Side-chain replacements in a minibinder against a bacterial YopX protein domain-containing protein

The site on this bacterial YopX protein domain-containing protein poses a problem of mixed chemistry. Leucine and valine side chains lie near loops that present an arginine, a tyrosine and polar backbone groups, all of which a binder must accommodate. The starting design is a helical minibinder of 92 residues.

Target sequence: MKEVVVMKYRVTGIYADCLGGSRFEGEIETDEEGNFQGTVTDRYGSGAIKGILMDDHLHFKKGYKEVPLVGRLCLDATSFDEGGYLYEYSPTPTDSPAAKDGWQWLGKWTLVSTGEIMDTACSLTRI

Starting binder sequence: SAEERLEQAILEILAANEAGKDLDDFIEIGKKYLPDLDYDELRREVEEDEEVQGALEKIRNAGSPEARKAARREFAFNVLFLLEELFNRAQQ

Backbone model:
Amino acid sequence: MKEVVVMKYRVTGIYADCLGGSRFEGEIETDEEGNFQGTVTDRYGSGAIKGILMDDHLHFKKGYKEVPLVGRLCLDATSFDEGGYLYEYSPTPTDSPAAKDGWQWLGKWTLVSTGEIMDTACSLTRI
Amino acid sequence: SAEERLEQAILEILAANEAGKDLDDFIEIGKKYLPDLDYDELRREVEEDEEVQGALEKIRNAGSPEARKAARREFAFNVLFLLEELFNRAQQ
């Protein structure tokens, strides 16, 4: 009899944007196959994430739950239902500056509605 | 509506920022559209806000025109988040 194993991680990260960047943090829970859901928080609010964690890639979609008017007018922050943001990461190269800064994952985010792409990095800590 | 006036204030402040205007000018724009808000409180919140103060530090330390422009956008947007929060409290 197989049981679904739920692993819990604290996620911390940074991403670039038109304002220079923001930190984000939150928590995710994965199943045995690496599928996960969770929530992250940054300067624009709280966002839902859903994705997959594998040995050689991490990717997820993010959508904000509530977006201030400033965010919607000026920064194109979008909800999960409006397409959201797609984050796609690969493992940080072991001898890179990002590894020295402690980032496990390097990648890009894409604003689905416009195709804007910028840099991001994150790390997961089992909890 | 009051929300339409907030939107106009935000858009005009963003334009003023592109023209190199400062917080005093932003407040003057705010007063034009939203005269009943507590702008003394806004000034206090701007002075205490870590994101705003971080953006100001980046402006002072910018090593290129591009870095300075990005830091100024960061400053303006963080001030606007505080303005919107003030607006929301006033609408309760």

Initially, binder helix 1 meets target Leu69 through Leu6, Glu7 and Ile10, while Glu51 in helix 4 forms a salt bridge with target Arg43. Binder helix 5 contributes Phe77, Leu80, Phe81 and Glu84. All structures and binding outcomes here come from prediction rather than experiment. Each variant is compared with its parent, the best design up to that point.

1. Replacing arginine 73 with valine and phenylalanine 77 with valine, both in helix 5, is predicted to be neutral. Neither residue at position 73 makes a lasting target contact. Val77 retains the ring's contacts with target Leu19 and Cys74 and adds Leu75, suggesting that a smaller hydrophobic group can serve in this setting. The parent is retained.

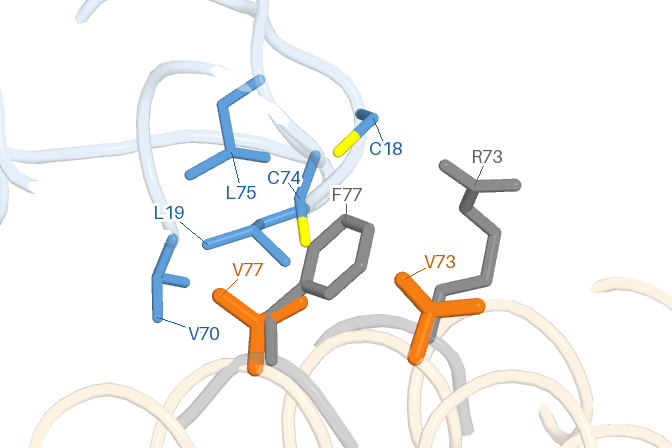
Arginine 73 to valine and phenylalanine 77 to valine, with old side chains gray, new ones orange and target residues, including Leu19, Cys74 and Leu75, blue. The close-ups each come from a single predicted structure, whose polar contacts are dashed; the text counts only contacts that most of the models share.

2. Glutamate 74 to glutamine, in helix 5, is predicted to improve binding. Glutamate only grazes target Leu19, whereas glutamine lies against Leu19 and Gly20. The side chains are similar in size, so a plausible explanation is that a neutral amide sheds water more readily than a carboxylate when approaching this loop. This variant becomes the parent.

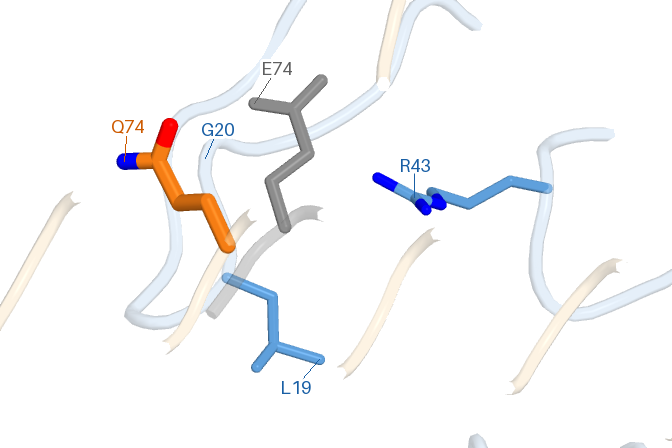
Glutamate 74 to glutamine, with target Leu19, Gly20 and Arg43.

3. Glutamine 74 to glutamate with glutamate 84 to lysine gives a much poorer predicted binder. The complex cannot be modelled reliably. The first replacement undoes the preceding gain. The second removes a carboxylate that hydrogen-bonds to the backbone of target Leu69 and Val70. Lysine cannot accept such bonds, which probably adds to the loss. Neither replacement is kept.

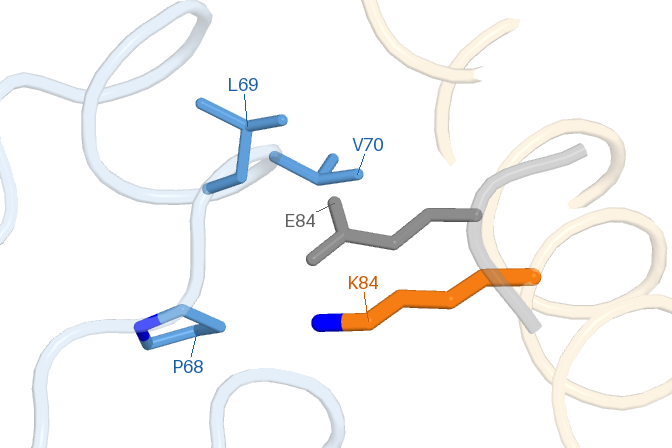
Glutamate 84 to lysine, with target Pro68, Leu69 and Val70.

4. Alanine 70 to aspartate, in helix 5, leaves predicted affinity about the same. Neither side chain engages the target consistently in this parent, so the added carboxylate presumably remains in solvent. The parent keeps Ala70.

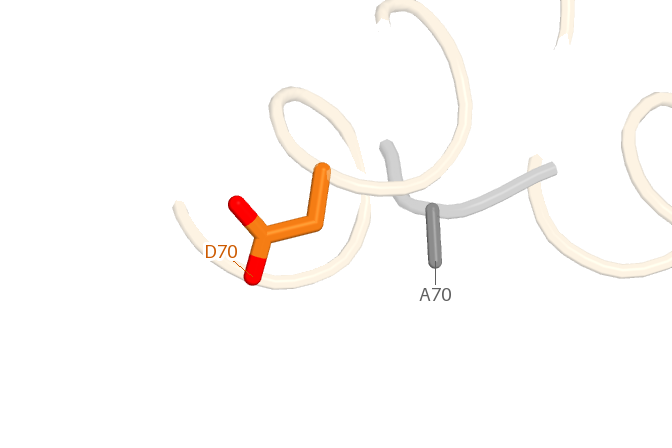
Alanine 70 to aspartate, with no target residue near enough to draw.

5. Serine 1 to aspartate, isoleucine 10 to leucine and glutamine 74 to asparagine are together predicted to be deleterious. In the parent, terminal Ser1 has no stable target partner, Ile10 rests against target Leu69, Val70 and Leu73, and Gln74 meets target Leu19 and Gly20. Altered branching at 10 or shorter reach at 74 could loosen the fit, but the variant's placement is uncertain and the cause unresolved. It is discarded.

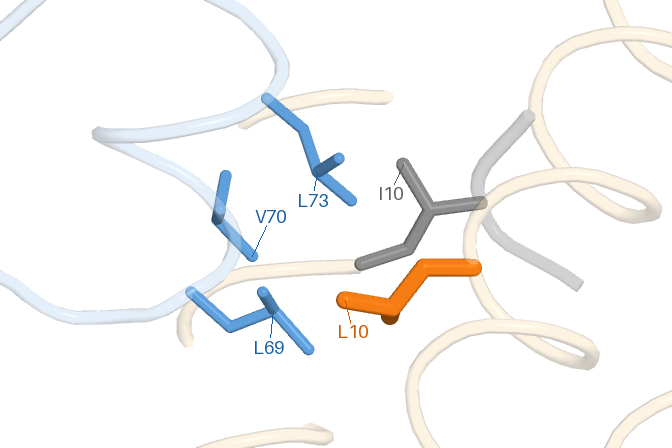
Isoleucine 10 to leucine, with target Leu69, Val70 and Leu73.

6. With leucine 80 to glutamine, in helix 5, predicted affinity is lower. Leu80 makes a hydrophobic contact with target Val70, and the variant has no dependable bound arrangement. A valine side chain offers an amide no hydrogen-bond partner, so polarity is likely unwelcome here. Leu80 stays.

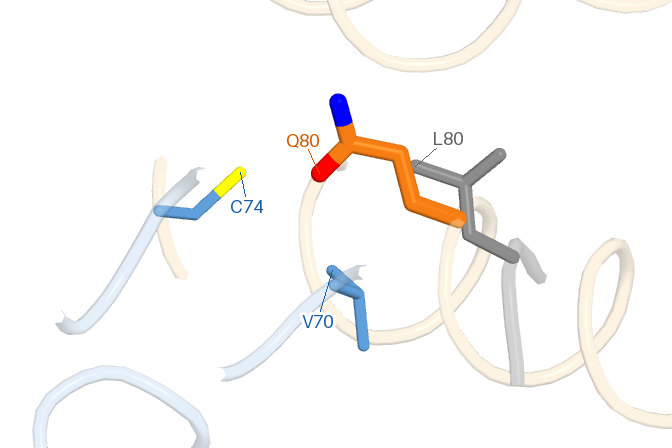
Leucine 80 to glutamine, with target Val70 and Cys74.

7. Combining glutamine 74 to phenylalanine, phenylalanine 77 to tyrosine and glutamate 84 to glycine is predicted to impair binding severely. No new contacts can be assigned with confidence. Glycine forfeits the hydrogen bonds from Glu84 to the target backbone and may destabilize helix 5, while the other replacements alter the surface facing target Leu19. Their effects cannot be separated, and the parent stands.

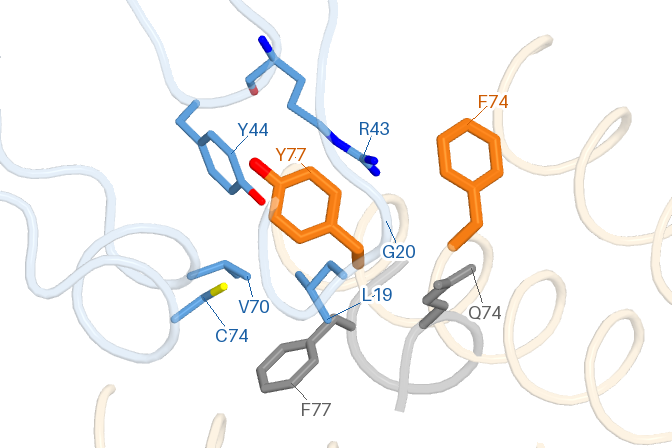
Glutamine 74 to phenylalanine and phenylalanine 77 to tyrosine, with target Leu19, Gly20, Arg43 and Tyr44.

8. Phenylalanine 81 to glycine, in helix 5, yields a poorer predicted binder. The parent's ring lies against target Arg43, Tyr44 and Val70, whereas the variant finds no well-defined position. Lost hydrophobic surface and the low helix propensity of glycine could both contribute. The replacement is dropped.

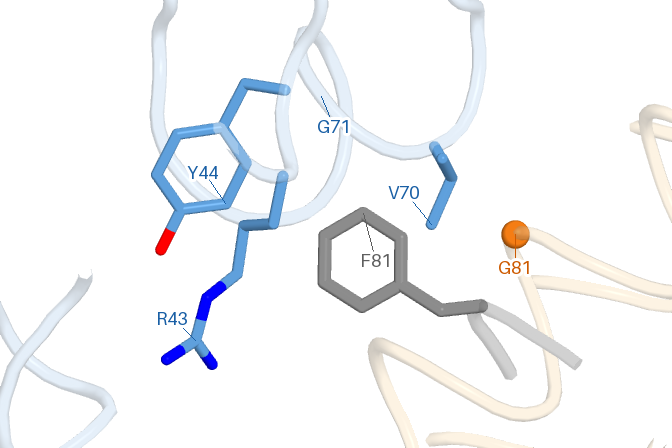
Phenylalanine 81 to glycine, with target Arg43, Tyr44 and Val70.

9. Leucine 14 to tryptophan, in helix 1, with phenylalanine 77 to tyrosine is predicted to be beneficial. Trp14 reaches target Leu73, where Leu14 has no persistent contact. Tyr77 keeps target Leu19, exchanges Cys74 for Arg43, Tyr44, Val70 and Gly71, and hydrogen-bonds to the Arg43 backbone. Elsewhere, binder Gln74 gains a hydrogen bond to the target Leu19 backbone, binder Asn78 loses its bond to Arg43, and binder Phe81 leaves Tyr44. The larger ring and the added hydroxyl may each help, and both are carried forward.

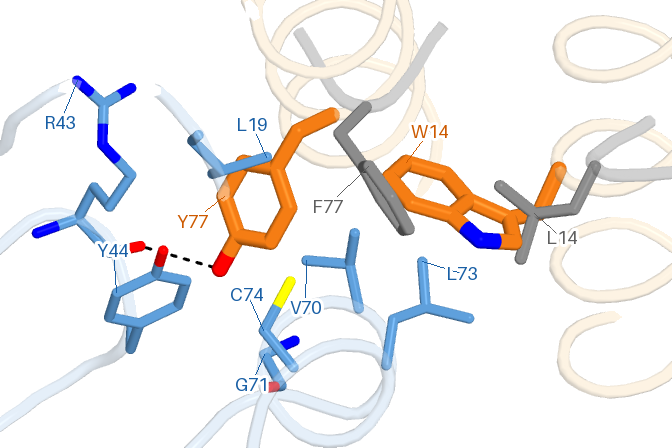
Leucine 14 to tryptophan and phenylalanine 77 to tyrosine, with target Leu19, Arg43, Tyr44, Val70 and Leu73.

10. Phenylalanine 81 to leucine is predicted to be neutral. Leucine contacts target Pro68 and Val70 just as the ring does in this parent. Taken with the glycine result, this suggests that the position needs hydrophobic bulk but not aromaticity. The parent keeps Phe81.

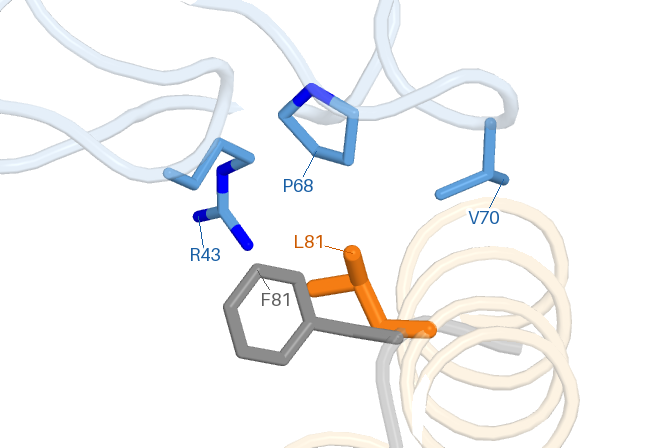
Phenylalanine 81 to leucine, with target Arg43, Pro68 and Val70.

11. Glutamate 3 to glycine, near the start of helix 1, makes little difference to predicted binding. Both residues merely brush target Leu69, consistent with a peripheral position where the glutamate contributes little. The parent is unchanged.

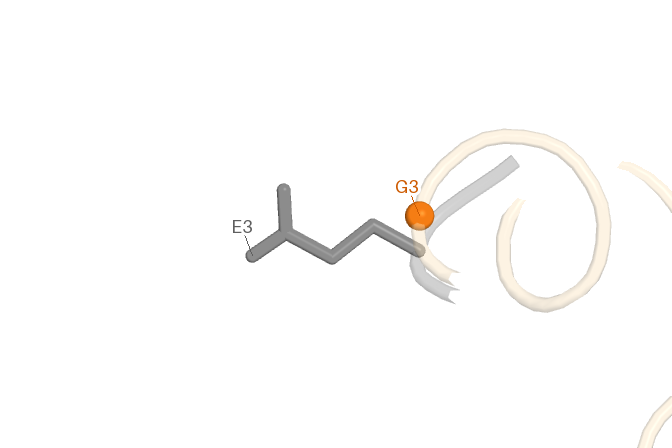
Glutamate 3 to glycine, with no target residue within drawing distance.

12. For alanine 70 to aspartate, leucine 80 to phenylalanine and phenylalanine 81 to tryptophan together, predicted affinity is far lower. In the parent, Ala70 skims target Leu19 and Gly20, while Leu80 and Phe81 both bear on target Val70. Enlarging these neighbours may crowd that valine, although no trustworthy model of the complex is available to show it. The variant is set aside.

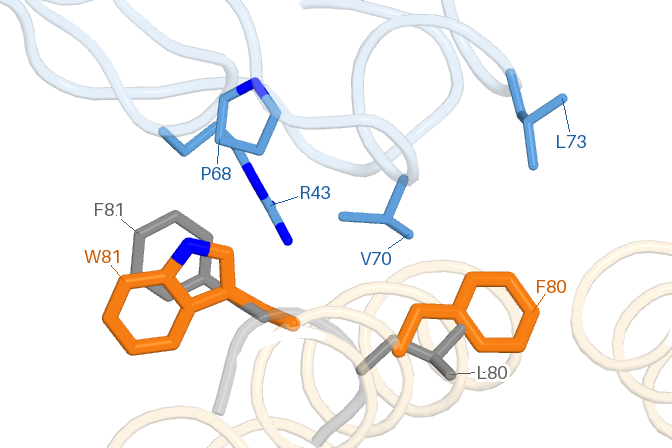
Leucine 80 to phenylalanine and phenylalanine 81 to tryptophan, with target Pro68, Val70 and Leu73.

13. The variant with alanine 70 to arginine, arginine 73 to glutamate and tyrosine 77 to phenylalanine is a much poorer predicted binder. Arg70 loses alanine's faint target contacts, and Glu73, like arginine, only grazes target Leu19. Phe77 preserves the tyrosine's packing and adds target Cys74, but cannot hydrogen-bond to the Arg43 backbone. Binder Gln74 shifts its backbone bond from target Leu19 to Cys18, and binder Asn78 regains its bond to Arg43. The missing hydroxyl, the rearranged charges or both may be responsible. The parent is retained.

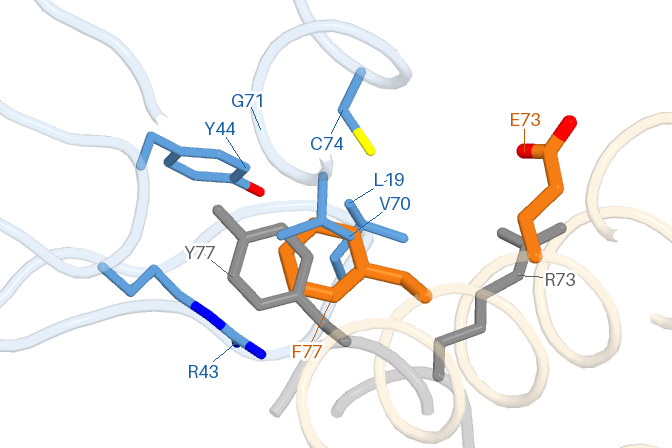
Arginine 73 to glutamate and tyrosine 77 to phenylalanine, with target Leu19, Arg43, Tyr44 and Cys74.

14. Leucine 80 to phenylalanine alone is predicted to be strongly deleterious. Leucine fits against target Val70, but with phenylalanine the binder cannot be placed reliably. Since both are hydrophobic, the ring's size or shape is the likely difficulty. This replacement could by itself account for the loss in variant 12, and it is rejected.

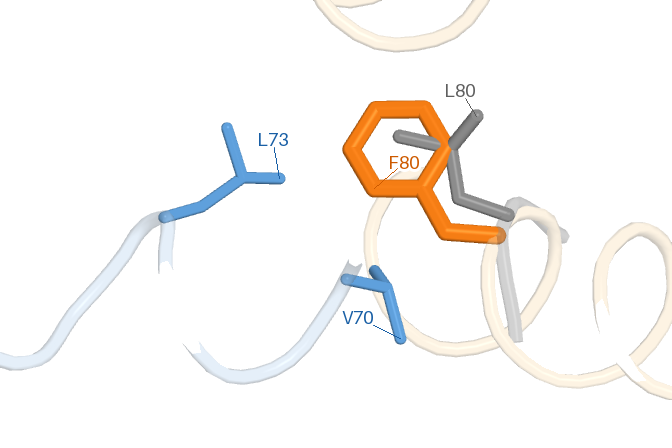
Leucine 80 to phenylalanine, overlaid on the parent's pose, with target Val70 and Leu73.

15. Alanine 70 to aspartate, applied alone to the current parent, is predicted to improve binding. Aspartate settles against target Leu19 and Gly20, which alanine scarcely reaches. The same replacement is neutral in variant 4, so the arrival of Trp14 and Tyr77 may have brought this part of helix 5 within range of the loop. No salt bridge or hydrogen bond explains a preference for the charge itself. Asp70 joins the parent.

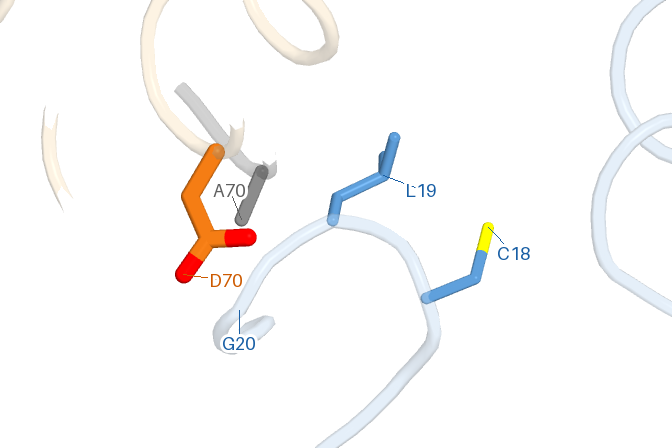
Alanine 70 to aspartate, with target Cys18, Leu19 and Gly20.

16. Leucine 80 to arginine sharply lowers predicted affinity. A long, charged side chain replaces the hydrophobic partner of target Val70, and no convincing bound arrangement emerges. Alongside the glutamine and phenylalanine results, this points to a position sensitive to both polarity and bulk. Leu80 is kept.

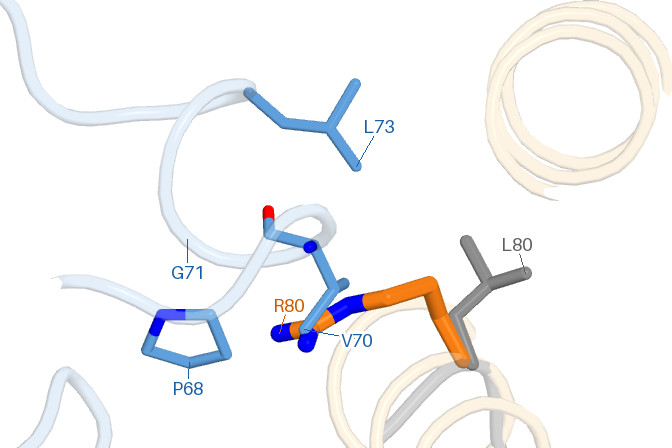
Leucine 80 to arginine, overlaid on the parent's pose, with target Pro68, Val70, Gly71 and Leu73.

17. Glutamate 3 to isoleucine, asparagine 78 to glutamine and phenylalanine 81 to leucine together give a better predicted binder. Ile3 remains marginal to target Leu69, and Gln78, in helix 5, loses asparagine's slight contact with target Arg43. Leu81 meets target Pro68 and Val70, whereas Phe81 in this parent meets only Val70. These modest changes do not clearly explain the gain, particularly as Leu81 alone is neutral in variant 10. All three replacements are adopted.

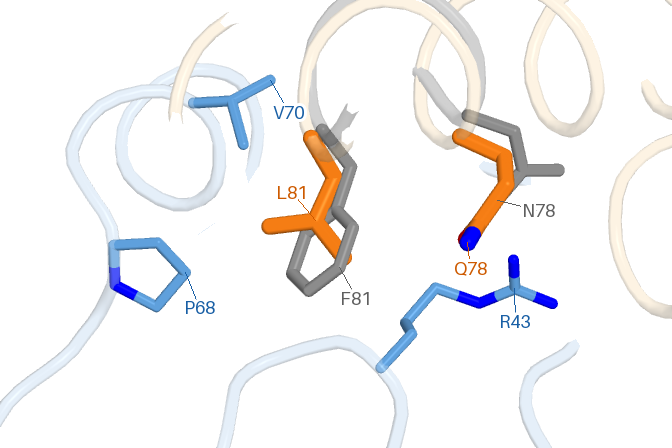
Asparagine 78 to glutamine and phenylalanine 81 to leucine, with target Arg43, Pro68 and Val70.

18. Arginine 73 to valine is predicted to impair binding greatly. Local contacts offer little explanation: arginine only brushes target Cys18 and Leu19, and valine still brushes Leu19. Farther away, binder Glu7 moves from target Leu69 to Leu73, binder Trp14 moves from Leu73 to target Cys74 and Leu75, and binder Asp70 loses Leu19. This suggests a shift of the whole binder. Because the replacement is tolerated alongside Val77 in variant 1, any positioning role of Arg73 appears to depend on its surroundings. The parent is retained.

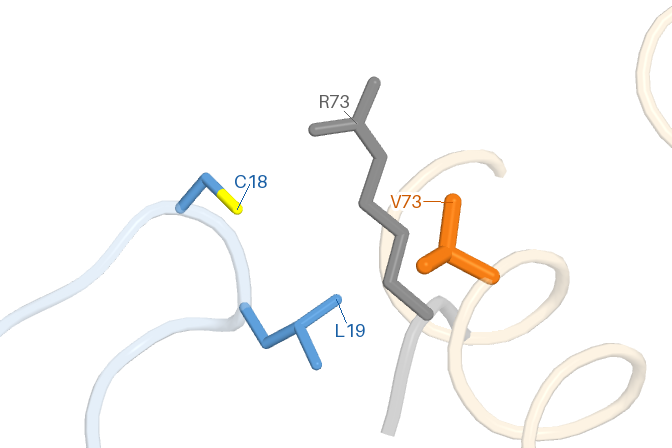
Arginine 73 to valine, with target Cys18 and Leu19.

The best design overall is variant 17, a far better predicted binder than the starting design. It carries the new residues Ile3, Trp14, Asp70, Gln74, Tyr77, Gln78 and Leu81.

Final binder sequence: SAIERLEQAILEIWAANEAGKDLDDFIEIGKKYLPDLDYDELRREVEEDEEVQGALEKIRNAGSPEARKDARRQFAYQVLLLLEELFNRAQQ

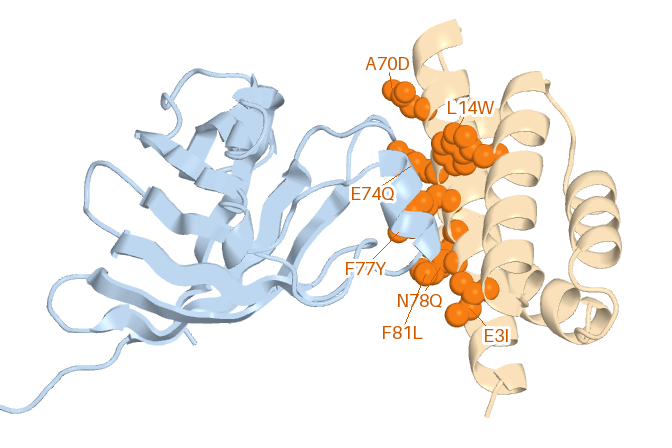
The whole final complex, with the target pale blue, the binder pale orange and side chains that differ from the start as orange spheres.

The predictions favor a binder that covers target Leu69, Val70 and Leu73 with well-fitted, largely hydrophobic side chains. Helix 1 supplies Leu6, Glu7, Ile10 and Trp14, and helix 5 supplies Leu80 and Leu81. Position 80 prefers leucine to every alternative tried, while position 81 accepts leucine or phenylalanine.

Around this patch, the favored polar groups bond to the target's backbone: binder Gln74 to Leu19, Tyr77 to Arg43, and Glu84 to Leu69 and Val70. Binder Asp70 extends coverage of target Leu19 and Gly20 once that loop is within reach. The predicted benefits of Gln74 and Asp70 rest on single replacements, whereas Trp14 and Tyr77 are supported as a pair.

The predictions argue against polar, charged or aromatic side chains at binder position 80, glycine at 81, glutamate at 74 and combinations that remove Glu84. In the final interface they also favor keeping Arg73, despite its slight direct contact with the target.